The target is a death-on-curing family toxin from a type II toxin-antitoxin system of Enterococcaceae.

Target sequence: MIYLTEQQIVAINTMLIRRYSPKEPIELFNQNSLIMAVEQPKQAVFGKEIYPTIYDKAAILLINIVKKHPFANANKRTGFMSAHVFLKVNGYELNADQESSEQLTVKVATFIGDFEVLKSEVAHFFKKYAYLKE

Starting nanobody, numbered sequentially along the chain: QVQLQESGGGLVQPGGSLRLSCAASGTTIRDGWLGWYRQAPGKERELVASILFDVFPIYAESVEGRFTISRDNVKNTLYLQMNSLKPEDTAMYYCRDEFDFSWGQGTQVTVSS

A model of the two together, with the target as the first chain:
Amino acid sequence: MIYLTEQQIVAINTMLIRRYSPKEPIELFNQNSLIMAVEQPKQAVFGKEIYPTIYDKAAILLINIVKKHPFANANKRTGFMSAHVFLKVNGYELNADQESSEQLTVKVATFIGDFEVLKSEVAHFFKKYAYLKE
Amino acid sequence: QVQLQESGGGLVQPGGSLRLSCAASGTTIRDGWLGWYRQAPGKERELVASILFDVFPIYAESVEGRFTISRDNVKNTLYLQMNSLKPEDTAMYYCRDEFDFSWGQGTQVTVSS
């Protein structure tokens, strides 16, 4: 399993701001939130992963960035694209479109309720749209 | 918004080389994530190569060591250098913007005697 680093997620945020909102500041607002987003997909208890599927890992990565706002700007786009990059480097092609990805991130950002419900819904999105390719 | 235009395809003999180009407009490839895909007759599109950030190219196993992805930020153009071409490399080749999931129209590569 290939995981993203803090530096890679910062680079994704920088690229997305330059591309979509170049007048907005590029800065890391909360480093602890970023560290948690990077580390939580890797968590295991007695050698058993808490987030065992790639879809669970992609989901928790997206949710942490979107909900915990490590950056000053572009947290929704950064959350989604970090999950997209994570899937790609692990051999999964994401066959989604811009509208469905935006709808997902808005839903995550505005969600109020049980975390397990949210995680399951986001993991289901990735299971539906991500394909393992040779 | 984003417009991708591939060129450089053609007919080539086995063992030959081609360089594909993908000219981008409506976005800056320096701040982008772009890839080359191909679709052979009767097959689904497959990733050939992808370039992310500054230096992490990803290659399909079938093209590793033969193909090189690169970009020219001044010309706003993505390249695929294809060496040691084989008949199984025959396909329509597409450029894709991975940030907005947009596709180019494709360029045909045919490798045959």
């Amino acid at each position: 399993m290939i995981y993203l680093t803090e530096q890679q997620i910062v680079a994704i945020n920088t690229m997305l701001i330059r591309r979509y909102s170049p007048k907005e500041p590029i800065e890391l607002f909360n480093q602890n939130s970023l560290i948690m987003a990077v580390e939580q997909p890797k968590q295991a208890v007695f050698g058993k992963e808490i987030y065992p599927t790639i879809y669970d890992k992609a989901a928790i990565l997206l949710i942490n960035i979107v909900k915990k706002h490590p950056f000053a700007n572009a947290n929704k786009r950064t959350g989604f694209m970090s999950a997209h990059v994570f899937l790609k480097v692990n051999g999964y092609e994401l066959n989604a479109d811009q509208e469905s990805s935006e709808q997902l991130t808005v839903k995550v950002a505005t969600f109020i309720g049980d975390f397990e419900v949210l995680k399951s819904e986001v993991a289901h999105f990735f299971k539906k749209y991500a394909y393992l390719k040779e | 918004q984003v417009q991708l235009q591939e060129s450089g395809g053609g007919l080539v003999q086995p063992g030959g080389s081609l360089r594909l180009s993908c000219a981008a407009s409506g976005t800056t490839i320096r701040d982008g994530w772009l890839g080359w895909y191909r679709q052979a007759p009767g097959k689904e599109r497959e990733l050939v190569a992808s370039i992310l950030f500054d230096v992490f190219p990803i290659y399909a196993e079938s093209v590793e060591g033969r193909f090189t992805i690169s970009r020219d930020n001044v010309k706003n153009t993505l390249y695929l250098q294809m060496n040691s071409l084989k008949p199984e490399d025959t396909a329509m080749y597409y450029c894709r913007d991975e940030f907005d999931f947009s596709w180019g129209q494709g360029t045909q590569v045919t490798v045959s005697s």

All structures and effects on binding described here are computed predictions, not measurements.

## Round 1: V55D

V55D, in CDR2, scores above the starting design and becomes the incumbent. Neither valine nor aspartate holds a steady contact with the toxin, so the reason is unclear. Nearby, the binder's Leu52 picks up target Ile12, while its Phe53 and Phe99 lose target Met15.

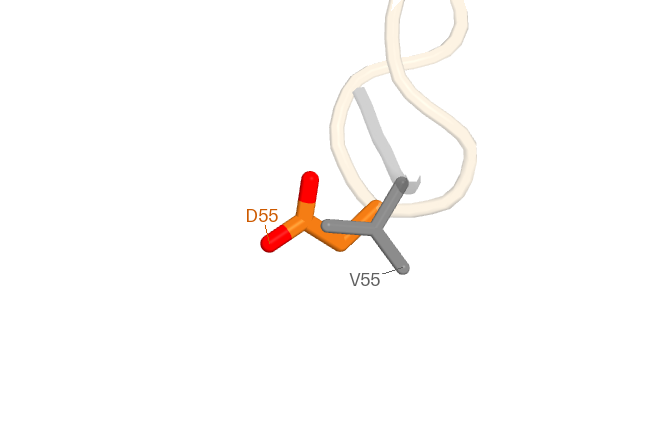
V55D, with no target residue near enough to draw; close-ups show old side chains in gray, new ones in orange and target residues in blue. Dashes in these pictures mark polar contacts in a single prediction; the text goes by what most predictions agree on, which may be fewer bonds.

## Round 2: G32S

With G32S in CDR1, predicted affinity increases, and the mutation is kept. Glycine only grazes the toxin's Met15 and Arg19, whereas serine hydrogen-bonds to Arg19. In CDR3, Phe99 regains target Met15 and adds a backbone hydrogen bond to target Tyr20. A small polar side chain probably suits this spot because it can engage the arginine without crowding it.

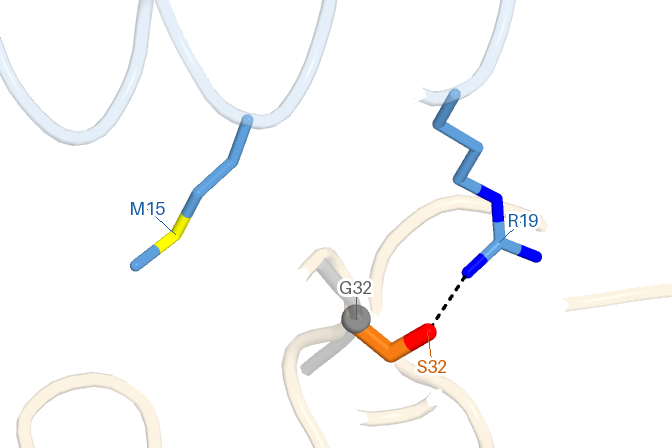
G32S beside target Met15 and Arg19.

## Round 3: D31Y, W33R, D97F

D31Y and W33R in CDR1, with D97F in CDR3, score far below the incumbent. No reliable binding mode emerges, so only the old contacts can guide us. The binder's Asp31 and Asp97 form salt bridges with target Arg18 and Arg19, respectively, and Trp33 lies against target His84, Val85 and Lys88. Removing both acids and putting a positive charge near the lysine plausibly clashes with this basic surface.

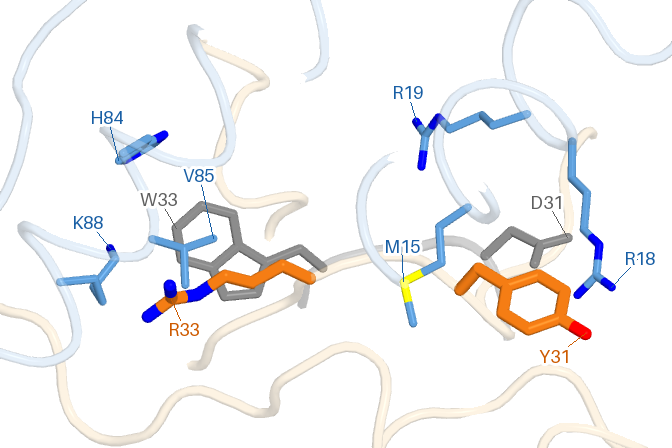
D31Y and W33R overlaid on the incumbent's pose, with target Met15, Arg18, Arg19, His84, Val85 and Lys88.

## Round 4: T27D, D31Y, L52Y, F101N

The combination of T27D, D31Y, L52Y and F101N is predicted to destabilize the complex severely, and its placement is uncertain. Binder Thr27 only brushes target Arg19, but the others have more to lose: Asp31 pairs with target Arg18, Leu52 sits on target Ile12, Met15 and Val85, and Phe101 covers the patch around target Met81 and His84. Any of these substitutions could be responsible.

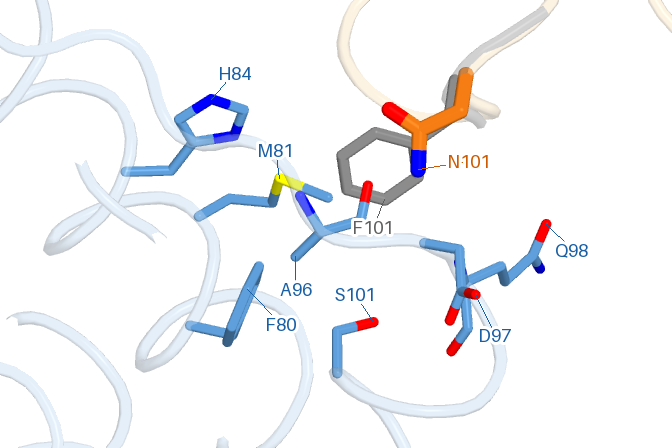
F101N overlaid on the incumbent's pose, near target Met81, His84, Ala96 and Gln98.

## Round 5: S32G, L52Q, F56N, F101L

Under S32G, L52Q, F56N and F101L, predicted affinity decreases sharply, with no dependable pose. Reverting binder Ser32 removes the hydroxyl beside target Arg19, and Phe101 loses its ring. In CDR2, polar amides replace Leu52 and Phe56, the latter a partner of target Ile2 and Val89. Amides are probably poor substitutes against such greasy side chains.

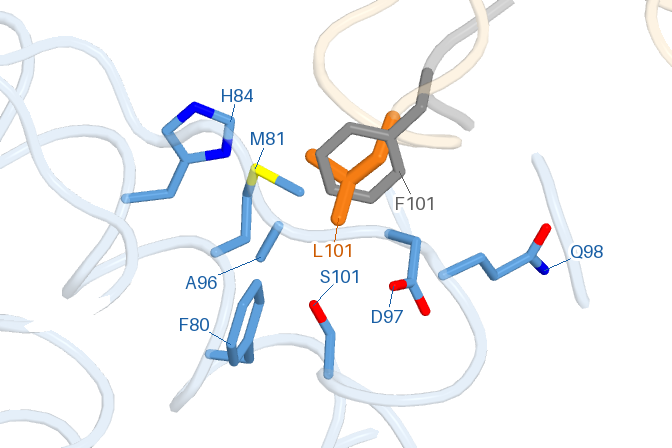
F101L with target Phe80, Met81, His84 and their neighbors.

## Round 6: D31V, L52D, D100E

Together, D31V, L52D and D100E score below the incumbent. The nanobody docks differently: its Val31 meets target Val89 instead of Met15 and Arg18, and Glu100 lies loosely by target Gln8, without the old salt bridge to Arg19. Binder Asp52 now pairs with that arginine and keeps Met15, but leaves Ile12 and Val85. The new ion pair apparently cannot repay what is lost.

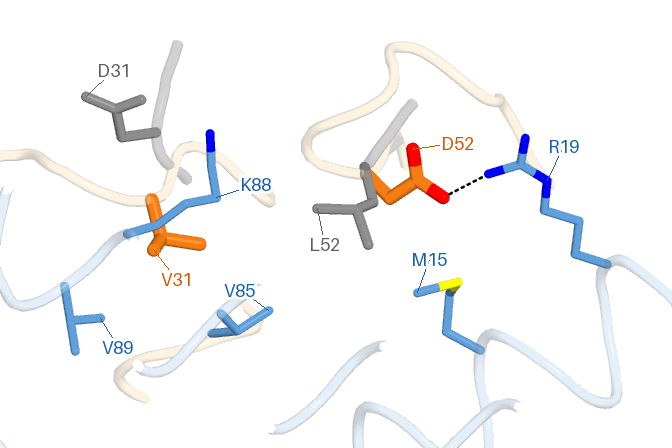
D31V and L52D, with the old binder overlaid on the new pose, near target Met15, Arg19, Val85, Lys88 and Val89.

## Round 7: S50D, F99Y, F101H

S50D, F99Y and F101H are predicted to destabilize the complex greatly, leaving no trustworthy arrangement. In the incumbent, Ser50 hardly reaches target Lys88, while Phe99 nestles among target Met15, Leu16, Arg19, Tyr20 and Met81, and Phe101 also touches Met81. Making both CDR3 rings more polar may be costly there, although the three mutations cannot be separated.

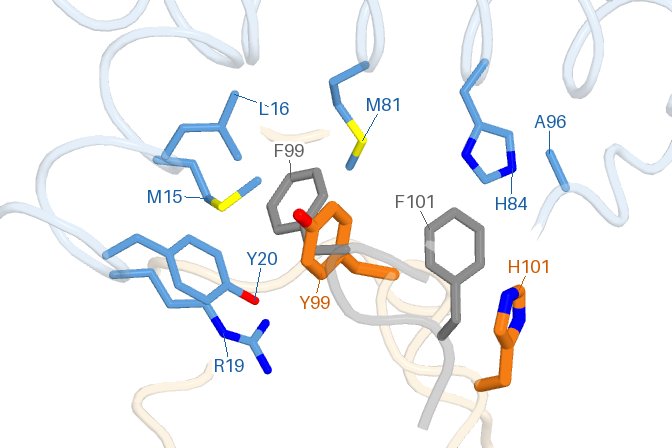
F99Y and F101H among target Met15, Leu16, Arg19, Tyr20, Met81, His84 and Ala96.

## Round 8: F53P

F53P, in CDR2, scores below the incumbent. Phenylalanine rests on target Gln8 and Ile12; proline contacts Ile12, Met15 and Val85, the very residues binder Leu52 had held. Leu52 loses Ile12 and Met15 and picks up target Val89. The rigid proline seems to shift the loop, displacing useful packing.

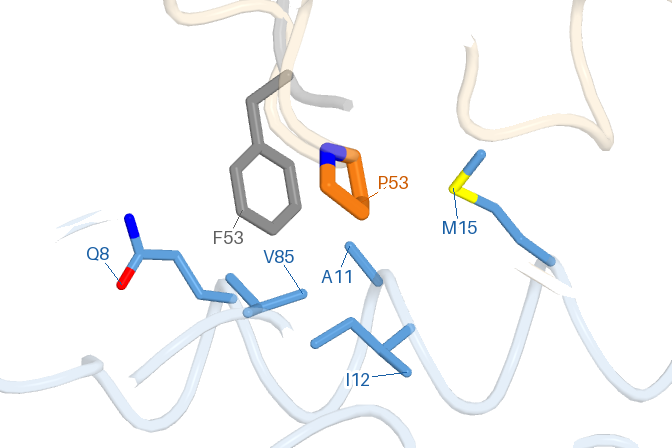
F53P beside target Gln8, Ala11, Ile12, Met15 and Val85.

## Round 9: D97E

D97E, in CDR3, leaves predicted affinity essentially unchanged, so the incumbent stays. Glutamate preserves the salt bridge with target Arg19 and also lies against it. Binder Thr27 gains a hydrogen bond to that arginine, but binder Arg96 loses its salt bridge to target Glu93. Either acid appears to serve at this position.

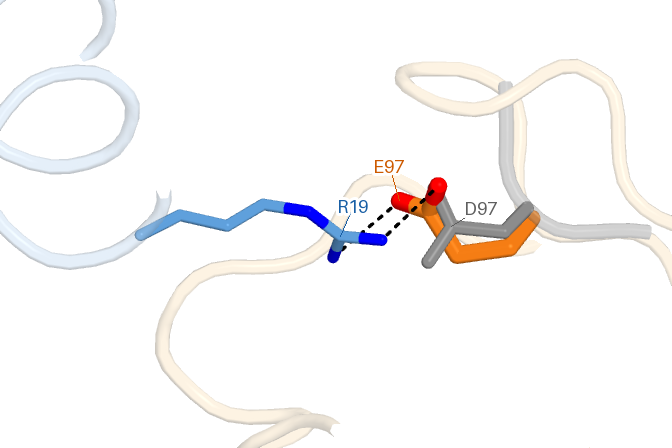
D97E next to target Arg19.

## Round 10: D31P, F53L, F56T

Predicted affinity decreases steeply with D31P, F53L and F56T. Binder Pro31 touches target Met15 and Arg18 and makes a backbone hydrogen bond to Arg19, but the Arg18 salt bridge disappears, as does Ser32's hydrogen bond. Leu53 reaches target Ile12 and Met15, which Leu52 again gives up, and Thr56 retains none of phenylalanine's packing. The damage could come from either loop.

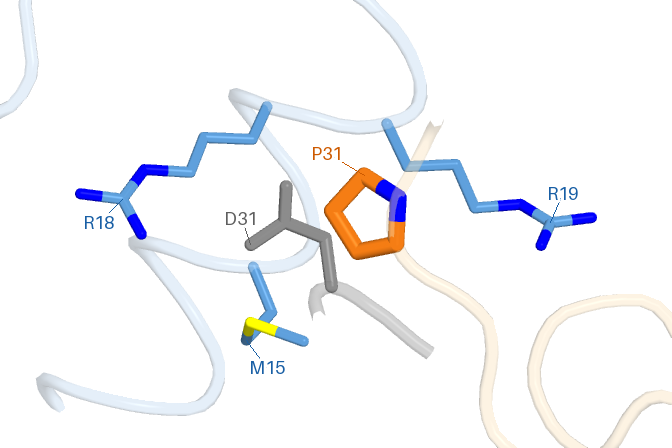
D31P with target Met15, Arg18 and Arg19.

## Round 11: F53T, F56L, P57I

The CDR2 mutations F53T, F56L and P57I are predicted to stabilize the complex, and all are carried forward. Thr53 gives up target Gln8 and Ile12 and only skims Ala11. Leu56 keeps target Val89 and trades Ile2 for Gln8 and Val85, while position 57 makes no lasting contact before or after. The loop may seat better with smaller side chains and no proline at 57, but credit belongs to the set.

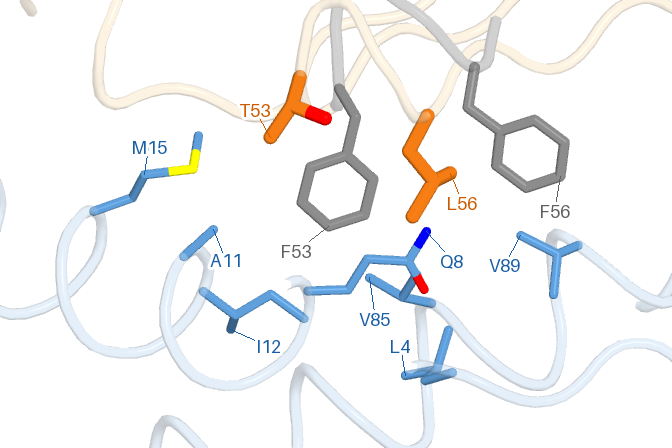
F56L and F53T near target Gln8, Ala11, Ile12, Val85 and Val89.

## Round 12: T53L, D54P, I58V, F101Y

T53L, D54P and I58V in CDR2, plus F101Y in CDR3, score above the incumbent and replace it. Leu53 settles against target Gln8 and Ala11, and binder Asp55 now hydrogen-bonds to Gln8, though Leu56 lets go of Val85 and Val89. Pro54, like the aspartate before it, has no steady partner. Val58 retains target Lys88 and Val89, and Tyr101 retains target Met81 and Gln98. A closer fit around Gln8 is a plausible explanation. Leu53 also appeared in round 10, so its value may depend on its neighbors.

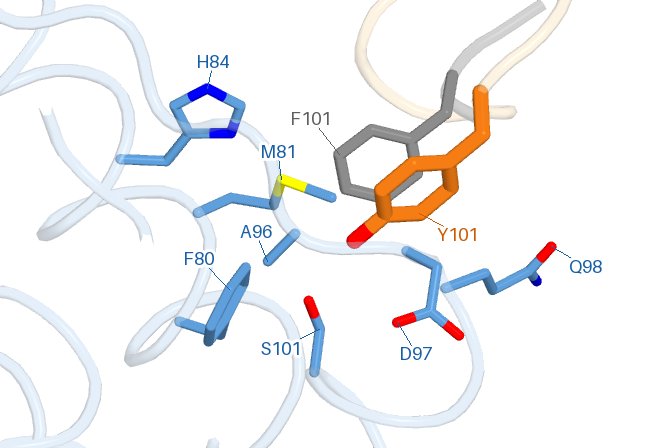
F101Y beside target Phe80, Met81, His84 and Gln98.

## Round 13: L52W, D97N, D100V, Y101L

L52W, D97N, D100V and Y101L score far below the incumbent, and the model cannot place the nanobody reliably. Tryptophan may be too bulky for Leu52's place among target Ile12, Met15 and Val85. In CDR3, Asn97 lacks the charge that paired with target Arg19, Val100 replaces a residue whose backbone bonds to target Tyr20, and Leu101 removes the ring from target Met81.

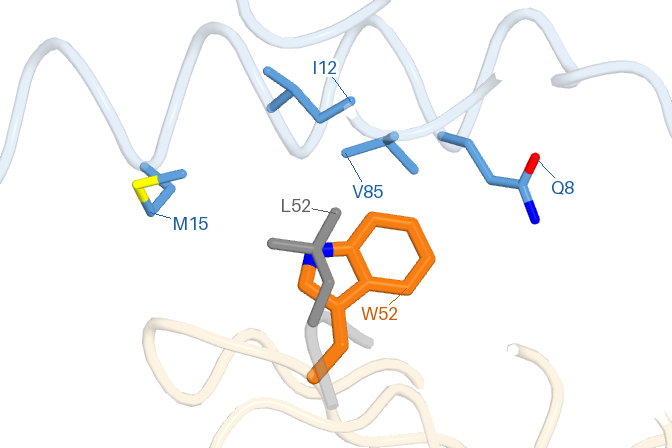
L52W with target Gln8, Ile12, Met15 and Val85.

## Round 14: D100P

D100P, in CDR3, is predicted to destabilize the complex. Aspartate makes a backbone hydrogen bond to target Tyr20, whereas proline only skirts target Arg19, Tyr20 and Gln98. Neighboring Phe99 gains a backbone bond to Arg19 but loses its packing against Met15, Arg19 and Tyr20. Proline, with its constrained backbone and no amide hydrogen, probably distorts the tip of the loop.

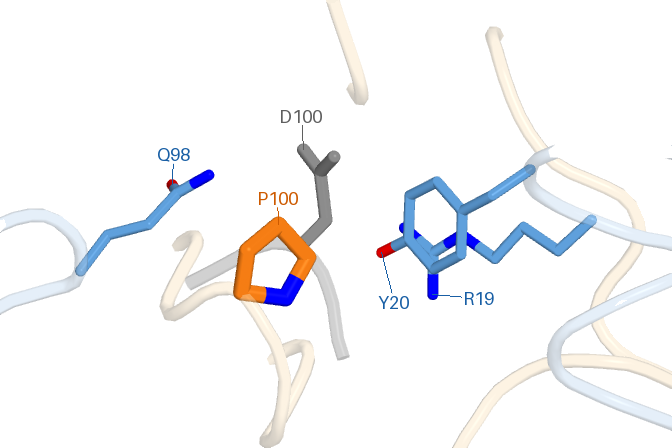
D100P near target Arg19, Tyr20 and Gln98.

## Round 15: R30S, W33K, D55N, L56F

With R30S, W33K, D55N and L56F, predicted affinity decreases drastically and no convincing pose remains. Binder Arg30 has only a glancing contact with target Met15, while Asp55 and Leu56 both engage target Gln8. W33K is a natural suspect, since it swaps a broad ring for a positive charge near target Lys88, but it is not tested alone.

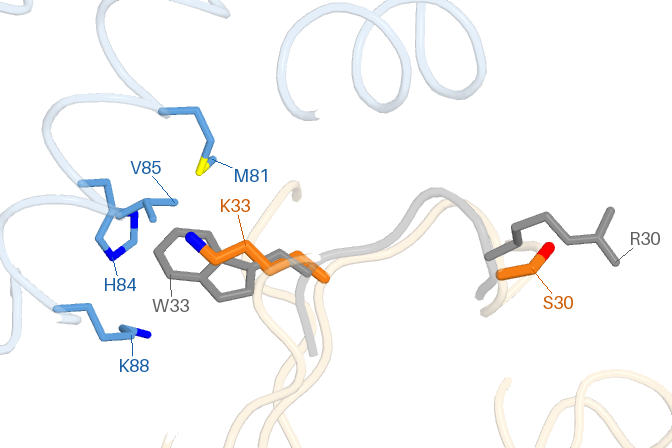
W33K and R30S, with target Met81, His84, Val85 and Lys88.

## The resulting design

The best design is the one from round 12. It scores far above the start, with a confidently predicted interface, and carries G32S, F53L, D54P, V55D, F56L, P57I, I58V and F101Y.

Final sequence: QVQLQESGGGLVQPGGSLRLSCAASGTTIRDSWLGWYRQAPGKERELVASILLPDLIVYAESVEGRFTISRDNVKNTLYLQMNSLKPEDTAMYYCRDEFDYSWGQGTQVTVSS

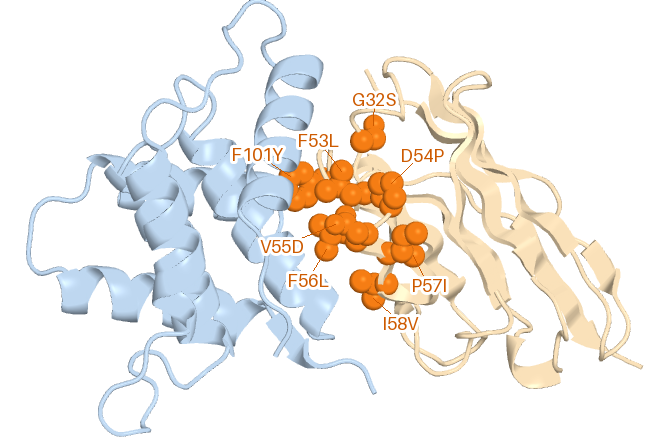
The final complex, with the target in pale blue, the binder in pale orange and side chains that differ from the start as orange spheres.

## What this target wants

The predictions favor acidic and small polar groups facing the toxin's basic residues: binder Asp31 for Arg18, Ser32 and either acid at 97 for Arg19, and Glu98 with framework Tyr37 for Lys88.

They also favor hydrophobic cover for the helical surface. Binder Phe99 sits by target Met15, Leu16 and Met81, Trp33 by His84 and Val85, and Leu52 by Ile12, Met15 and Val85, with phenylalanine or tyrosine at 101 against Met81. The rest of CDR2 is more adaptable, and does best here with leucines at 53 and 56 and Asp55 gathered around target Gln8.

The clearest things to avoid are prolines at binder positions 53 and 100, each unfavorable on its own. Designs that remove the acid at 31 or 97, put a positive charge at 33, or replace Leu52 also score lower, though those lessons rest on combined mutations and are less certain.